Side-chain substitutions in a nanobody directed at a MarR family regulator

The target was a MarR family transcriptional regulator from Methanobrevibacter sp.

Target sequence: MIDLNSGDERIPFTPVALYIDYISIQYTKYLKDNYPEITPRDFTYLSTIHHNPGLTQRELSEILFVSEANVAQIIKRLEKNELVHRGSDENNKSKKILNVTDKAKLIISSLLKEMYEFDSKFFEDYSDEEAEKFKKMIHAYYDWANLFVNFK

Starting nanobody, numbered sequentially along the chain: QVQLVESGGGLVQAGGSLRLSCAVSGRGSSRFIMGWFRQAPGKEREFVAGISGSGDSTYVADSAKGRFTISRDNAKNSVYLQMDSLKPEDTALYYCAASPPLIENVEIPEYEVFYWGQGTQVTVSS

The two are predicted to dock like this:
Amino acid sequence: MIDLNSGDERIPFTPVALYIDYISIQYTKYLKDNYPEITPRDFTYLSTIHHNPGLTQRELSEILFVSEANVAQIIKRLEKNELVHRGSDENNKSKKILNVTDKAKLIISSLLKEMYEFDSKFFEDYSDEEAEKFKKMIHAYYDWANLFVNFK
Amino acid sequence: QVQLVESGGGLVQAGGSLRLSCAVSGRGSSRFIMGWFRQAPGKEREFVAGISGSGDSTYVADSAKGRFTISRDNAKNSVYLQMDSLKPEDTALYYCAASPPLIENVEIPEYEVFYWGQGTQVTVSS
């Protein structure tokens, strides 16, 4: 277990994925403490649907690496809470597609603004070039992480 | 973090022109999608015009199309709304708005606005 209170000597050797895991734990606690009506998993589902309008539940299960049964359970809860709307595809009436509601869009935008401001405060101690490079490198690692699930 | 300050509002006769300015400051602000909204008394705030961070893409709401032009000058950290052929129904408090390009295009939904100016009053007399 990485001791987060360790000195600078461990930083170059600590795996990136371990830092991300601990950051995710802290972020999850933030969401639970500040958005008690919406689980942290609900935010993941809402954000994914919002950025991919017209997804089916099967496609969502593939994106999130969870079972279709689990997706169906979560979508049913999100519909009950008026955060997601299921509709029919205009070109195939038997195809059920997902969209976020206006209520969900407001919640997502509020969280994105909070996180943008959180990042902005962190970057106050860094130049614009350092901040941009950090964001680009994290994004590049996000792309690289696809290898965790593609074992060829 | 991003701050927006409007200027250029005032009283003008119908058929006249005004140019609104928005001074923009803060980290990354030149990449923000910028826009103008307006709110007439007793009405909801409505989108007027939007412009991409580069300035290459613009949209103007149907009510103002052909009369209003949005532009920006990133070297001066400014966004402009040129308003020509003004009508009494253009009377409103005009707000500069900033949205990071996370979700969308230059037609900015109000909920995607991260930062607002204080507003500048435009009054068009008949």
């Amino acid at each position: 277990m990485i001791d987060l209170n360790s000195g600078d000597e461990r930083i170059p050797f600590t795996p990136v994925a371990l830092y991300i895991d601990y950051i995710s734990i802290q972020y999850t606690k933030y969401l639970k403490d500040n958005y008690p009506e919406i689980t942290p998993r609900d935010f993941t589902y809402l954000s994914t649907i919002h950025h991919n309008p017209g997804l089916t539940q099967r496609e969502l299960s593939e994106i999130l690496f969870v079972s279709e049964a689990n997706v169906a359970q979560i979508i049913k809860r999100l519909e009950k809470n008026e955060l997601v709307h299921r509709g029919s595809d205009e070109n195939n009436k038997s195809k059920k597609i997902l969209n976020v509601t206006d209520k969900a869009k407001l919640i997502i935008s509020s969280l994105l603004k909070e996180m943008y401001e959180f990042d902005s405060k962190f970057f106050e101690d860094y130049s614009d070039e350092e901040a941009e490079k950090f964001k680009k490198m994290i994004h590049a690692y996000y792309d690289w992480a696809n290898l965790f699930v593609n074992f060829k | 973090q991003v701050q927006l300050v409007e200027s250029g509002g005032g009283l003008v006769q119908a058929g006249g022109s005004l140019r609104l300015s928005c001074a923009v400051s803060g980290r990354g602000s030149s990449r923000f999608i910028m826009g103008w909204f307006r709110q007439a008394p007793g009405k909801e705030r409505e989108f007027v015009a939007g412009i991409s961070g580069s300035g290459d893409s613009t949209y103007v709401a149907d009510s103002a199309k052909g009369r209003f032009t949005i532009s920006r000058d990133n070297a001066k950290n400014s966004v402009y709304l040129q308003m020509d052929s003004l009508k009494p129904e253009d009377t409103a408090l005009y707000y500069c708005a900033a949205s990071p390009p996370l979700i969308e295009n230059v037609e900015i939904p109000e909920y995607e606005v991260f930062y607002w100016g204080q507003g500048t009053q435009v009054t068009v007399s008949s």

Nothing was measured experimentally, and all structures and binding effects described here were computed predictions.

The first mutant, F114D in CDR3, was a much poorer predicted binder than the starting design. F114 had packed against target L112, K113 and Y116, with a backbone hydrogen bond to K113. With aspartate, the nanobody could not be placed reliably on the target. A short, charged side chain was probably a poor replacement for a ring lying against largely nonpolar surfaces.

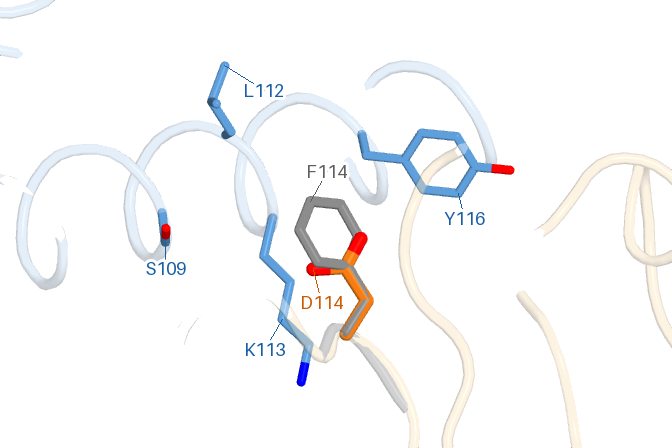
F114D laid onto the earlier design's pose beside target S109, L112, K113 and Y116, with the old side chain gray, the new one orange and target residues blue. Each close-up shows one of several predicted models, with close polar atoms joined by dashes; the description keeps to bonds found in a majority of the models.

L102F, also in CDR3, gave a better predicted binder and became the incumbent. The leucine had only grazed target H51, whereas the phenylalanine packed against target L112. The larger ring appeared to reach hydrophobic surface that leucine had left unused.

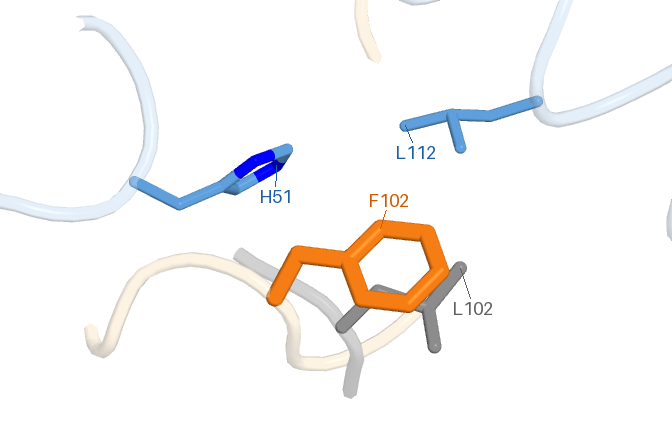
L102F with target H51 and L112.

Adding E112Y in CDR3 produced a better predicted binder again, and this mutant took over as incumbent. The glutamate had made only marginal contact with target H50 and S109. Tyrosine packed against both, reached target L112 and hydrogen-bonded to target H51, while the neighbouring binder residue Y111 gained a hydrogen bond to H50. Either these contacts or the removal of a poorly accommodated charge could have accounted for the gain.

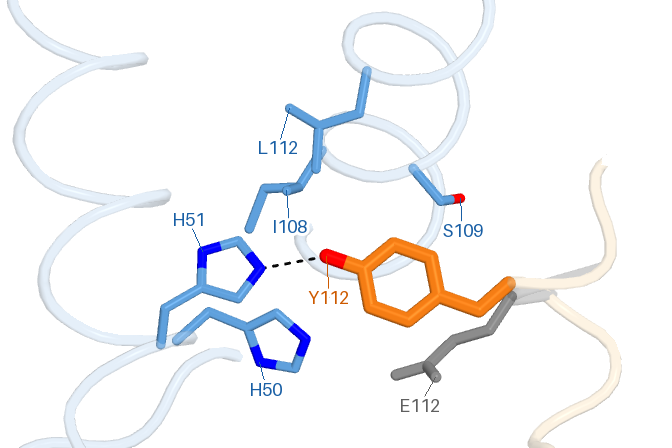
E112Y with target H50, H51, I108, S109 and L112.

The F102K mutant was a poorer predicted binder than the incumbent. Lysine found no lasting contact in place of the ring's packing on target L112. Although binder Y111 now packed on target L106, hydrogen bonds were lost from binder Y111, Y112 and R27 to target H50, H51 and the S127 backbone, respectively. The phenylalanine may therefore have steadied the wider interface as well as covering a hydrophobic patch.

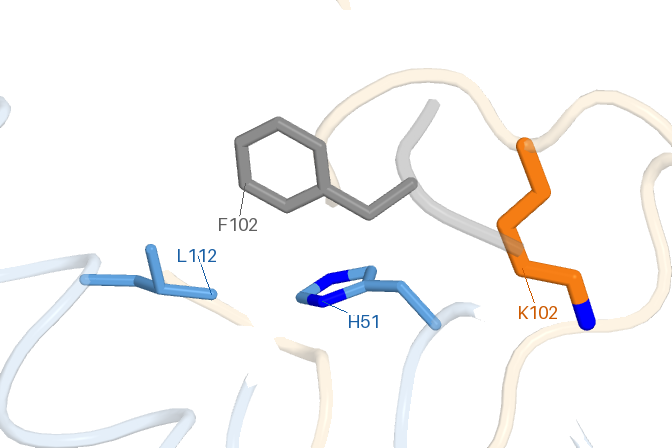
F102K with target H51 and L112.

Y112A was neither a better nor a poorer predicted binder, and the incumbent was retained. Alanine merely brushed target S109, giving up the tyrosine's packing and its hydrogen bond to target H51, and binder Y111 lost its bond to target H50. That these losses cost so little suggested that the earlier benefit of E112Y owed more to removing glutamate than to adding tyrosine.

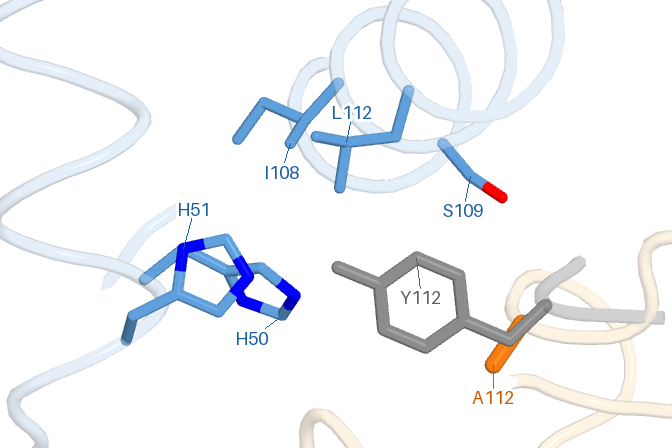
Y112A with target H50, H51, I108, S109 and L112.

A much poorer predicted binder resulted from Y115L in CDR3. The tyrosine had both packed against and hydrogen-bonded to target E117, and the mutant had no dependable bound pose. Leucine preserved hydrophobic character but offered neither a flat ring nor a hydroxyl to donate to a carboxylate, and either might have mattered.

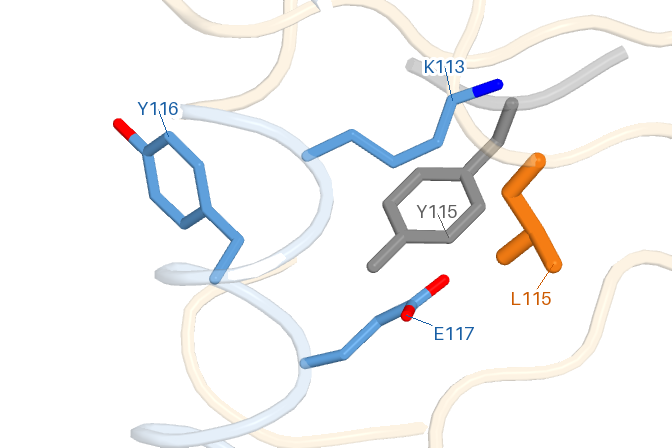
Y115L with target K113, Y116 and E117.

Y115D, at the same position, made a poorer predicted binder than the incumbent. Aspartate hydrogen-bonded to target Y116 instead of engaging E117, whose like charge may have repelled it. Contacts shifted elsewhere: binder Q1 and V113 gained backbone hydrogen bonds to target S120 and K113, and binder R27 packed on target A131. These apparently did not offset the loss of the tyrosine and of the bonds from binder Y111 to target H50 and from the F114 backbone to target K113.

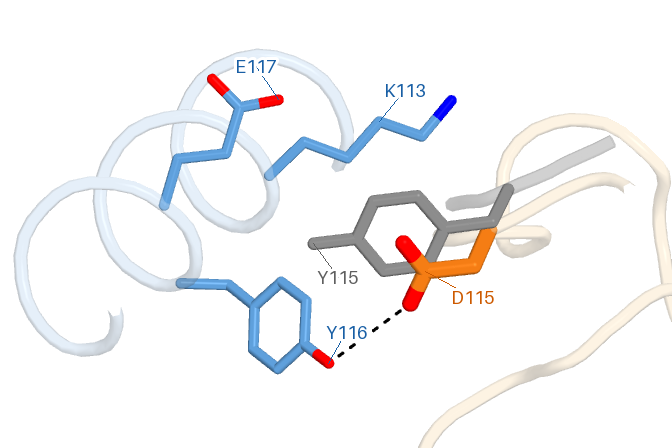
Y115D with target K113, Y116 and E117.

The CDR3 double mutant E104G+F114W was a better predicted binder and became the incumbent, carrying F102 and Y112 with it. Position 104 had no persistent target contact with either residue. Tryptophan kept the phenylalanine's contacts with target L112, K113 and Y116 and added a hydrogen bond to target S109, consistent with an indole being a donor as well as a broad ring. Binder R27 also gained a backbone hydrogen bond to target Y116, and binder I103 packed on target H50. Tryptophan offered the more visible explanation, but glycine could have helped by loosening the loop or removing a charge, and the effects were not separated.

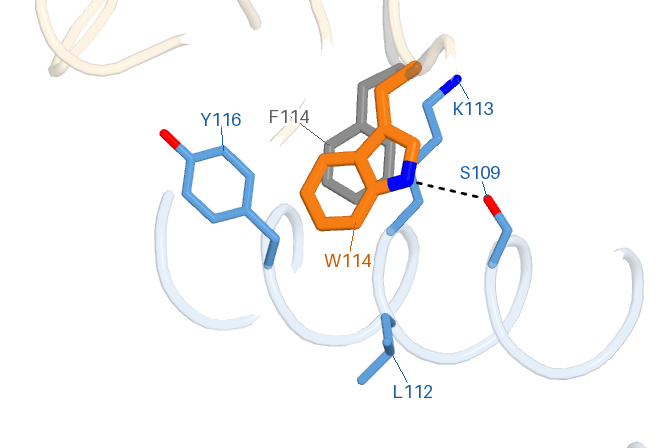
F114W with target S109, L112, K113 and Y116.

Y112P+Y115L was a far poorer predicted binder than this incumbent. Binder Y112 had engaged target H51, S109 and L112, and binder Y115 target K113 and E117, but no credible pose emerged once both were replaced. Y115L had already been damaging by itself, so any further harm from proline's constraint on the backbone could not be judged.

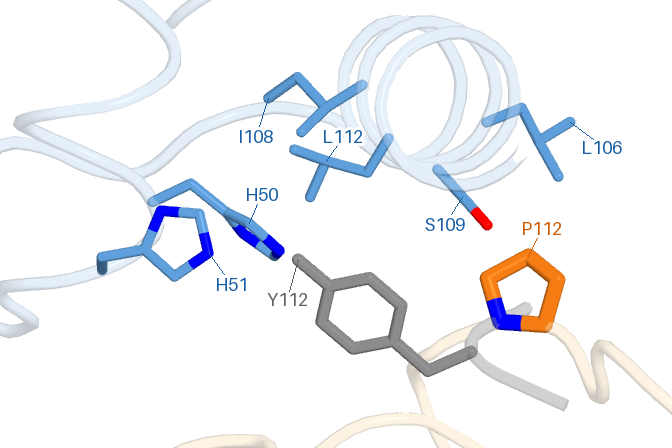
Y112P with target H50, H51, L106, I108, S109 and L112.

Pairing a CDR1 substitution with one in CDR3, R27K+Y111T gave a much poorer predicted binder. Lysine kept the salt bridge to target D128 but lost the arginine's other contacts, including hydrogen bonds to the backbone of target F123, Y126 and S127. Threonine kept the backbone bond to target S109 but not the tyrosine's hydrogen bond to target H50 or its packing on H50 and K105. Binder I103 also left H50, while binder Y112 moved there from target H51 and S109. With separate parts of the interface altered together, this mutant alone could not show which substitution was responsible.

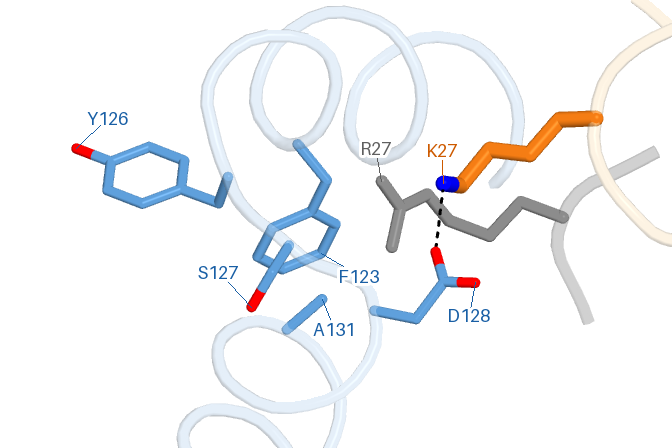
R27K with target F123, Y126, S127, D128 and A131.

Y111L by itself was a poorer predicted binder. Leucine packed against target D102 and K105 but made no bond to target H50 or S109. Binder Y112 again switched its hydrogen bond from target H51 to H50 and stopped packing on target L112, and binder I103 lost H50, although W114 gained a bond to the target S109 backbone. The reach and hydroxyl of Y111 seemed to help hold CDR3 in register against the target histidines.

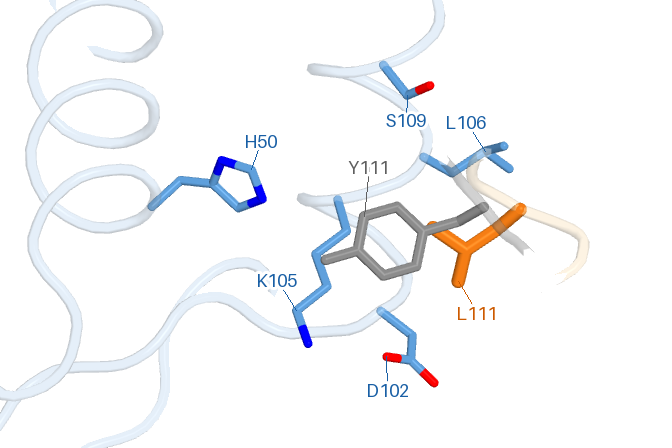
Y111L with target H50, D102, K105, L106 and S109.

With Y112S+W114Y, the nanobody became a much poorer predicted binder. Serine scarcely met target S109, and tyrosine at 114 retained the contacts with target L112, K113 and Y116 but not the hydrogen bond to S109. Binder R27 lost bonds to target Y116 and S127, and I103 lost its packing on target H50, while Y111 gained target L106. The earlier tolerance of alanine at 112 cast some suspicion on W114Y, but shrinking both rings together may have been what mattered.

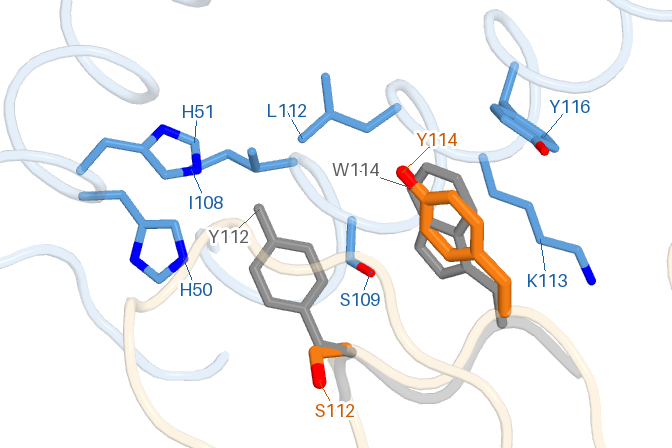
W114Y+Y112S with target H50, H51, I108, S109, L112, K113 and Y116.

I103N in CDR3 yielded a poorer predicted binder. Isoleucine had packed on target H50, whereas asparagine made no stable contact. Binder F102 and Y112 both came away from target L112, and binder Y111 lost its bond to H50. The branched hydrophobic side chain probably helped organise the surrounding loop in a way that a polar amide could not.

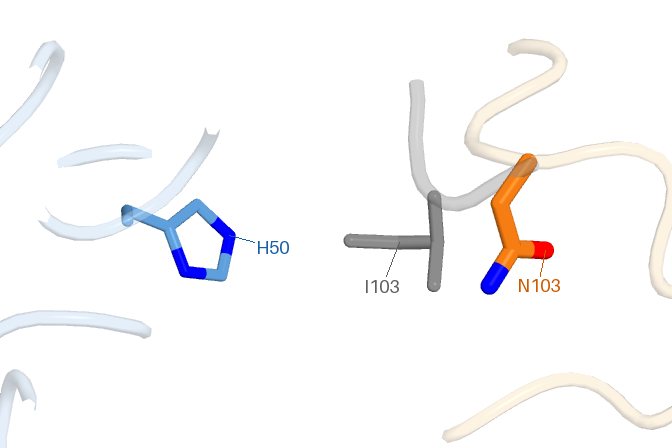
I103N with target H50.

F32N+W114F was a substantially poorer predicted binder. In CDR1, asparagine abandoned the packing of F32 on target Y116. Phenylalanine at 114 still packed on target L112, K113 and Y116, but without hydrogen bonds to S109 or K113. Binder R27 lost its bond to Y116 and its packing on target F123, and I103 left target H50, although binder P100 and V113 picked up contacts with Y116 and K113. Phenylalanine at 114 had served in earlier incumbents, which pointed towards F32N as a contributor without isolating it.

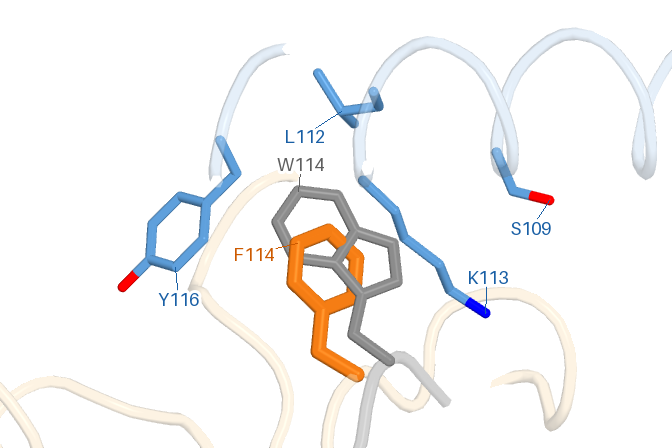
W114F with target S109, L112, K113 and Y116.

The CDR1 mutant R27K+R31H was about as good a predicted binder as the incumbent, which stayed in place. Lysine retained packing and a salt bridge with target D128 and a bond to the target Y126 backbone, while histidine gave up the salt bridge from R31 to target E132. That bridge and the additional contacts of R27 thus appeared dispensable. By inference, Y111T was the likelier source of the large loss in R27K+Y111T.

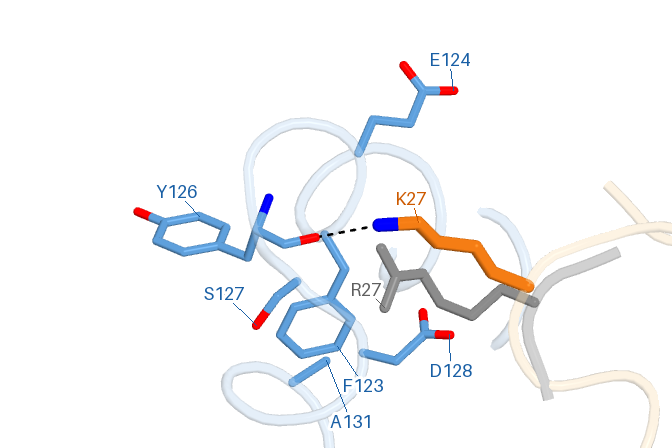
R27K with target F123, E124, Y126, S127, D128 and A131.

Y115L, now introduced alone into the incumbent bearing G104 and W114, again gave a poorer predicted binder, though by a smaller margin than before. Leucine maintained neither the tyrosine's packing on target K113 nor its hydrogen bond to target E117, and binder R27 lost its backbone bond to target Y116. The newer background may have cushioned the loss, but tyrosine remained preferred.

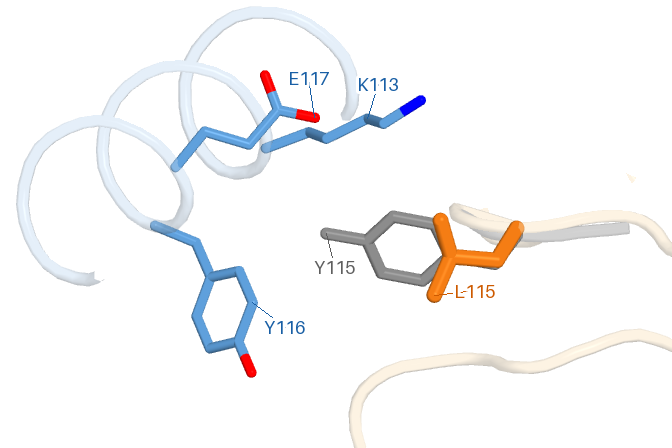
Y115L with target K113, Y116 and E117.

S99G in CDR3 left the nanobody an essentially equivalent predicted binder and was not carried forward. Neither serine nor glycine was in sustained contact with the target, so there was little for the substitution to disturb directly.

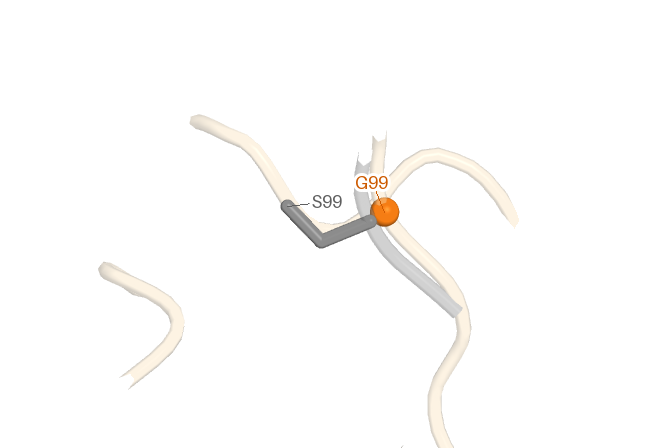
S99G, with no target residue near enough to be drawn.

The best design overall was therefore L102F+E104G+E112Y+F114W. It was a far better predicted binder than the starting nanobody, and its interface was modelled with confidence.

Final sequence: QVQLVESGGGLVQAGGSLRLSCAVSGRGSSRFIMGWFRQAPGKEREFVAGISGSGDSTYVADSAKGRFTISRDNAKNSVYLQMDSLKPEDTALYYCAASPPFIGNVEIPEYYVWYWGQGTQVTVSS

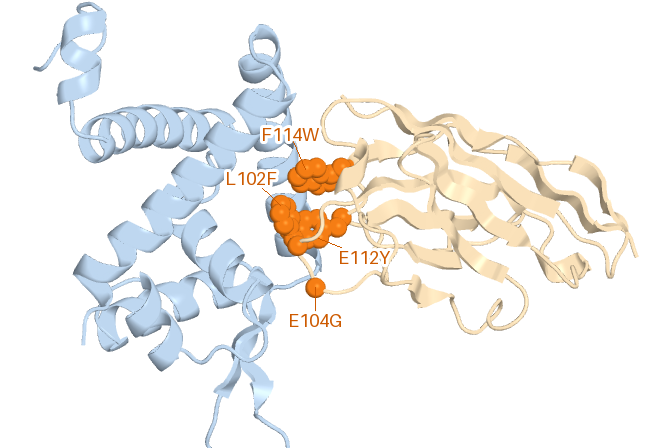
The whole final complex, with the target pale blue, the binder pale orange and the side chains that differ from the start as orange spheres.

Taken together, the predictions favored aromatic and hydrophobic CDR3 side chains laid along the target helix from K105 to E117 and against target H50. Binder position 114 called for a large ring over target L112, K113 and Y116, with tryptophan, selected together with G104, also bonding to target S109. Tyrosine was preferred at 115, facing target E117, and at 111, facing target H50 and K105. Phenylalanine at 102 covered target L112 and isoleucine at 103 met target H50, while F32 against target Y116 was probably worth keeping, on less direct evidence.

The predictions were more permissive at binder position 112, where alanine did about as well as tyrosine, and at 99. In CDR1, lysine at 27 preserved the pairing with target D128, and histidine at 31 was tolerated alongside it. They disfavored aspartate at 114 or 115, lysine at 102, glutamate at 112, asparagine at 103, and leucine in place of Y111 or Y115, as well as the combined shrinking of the rings at 112 and 114.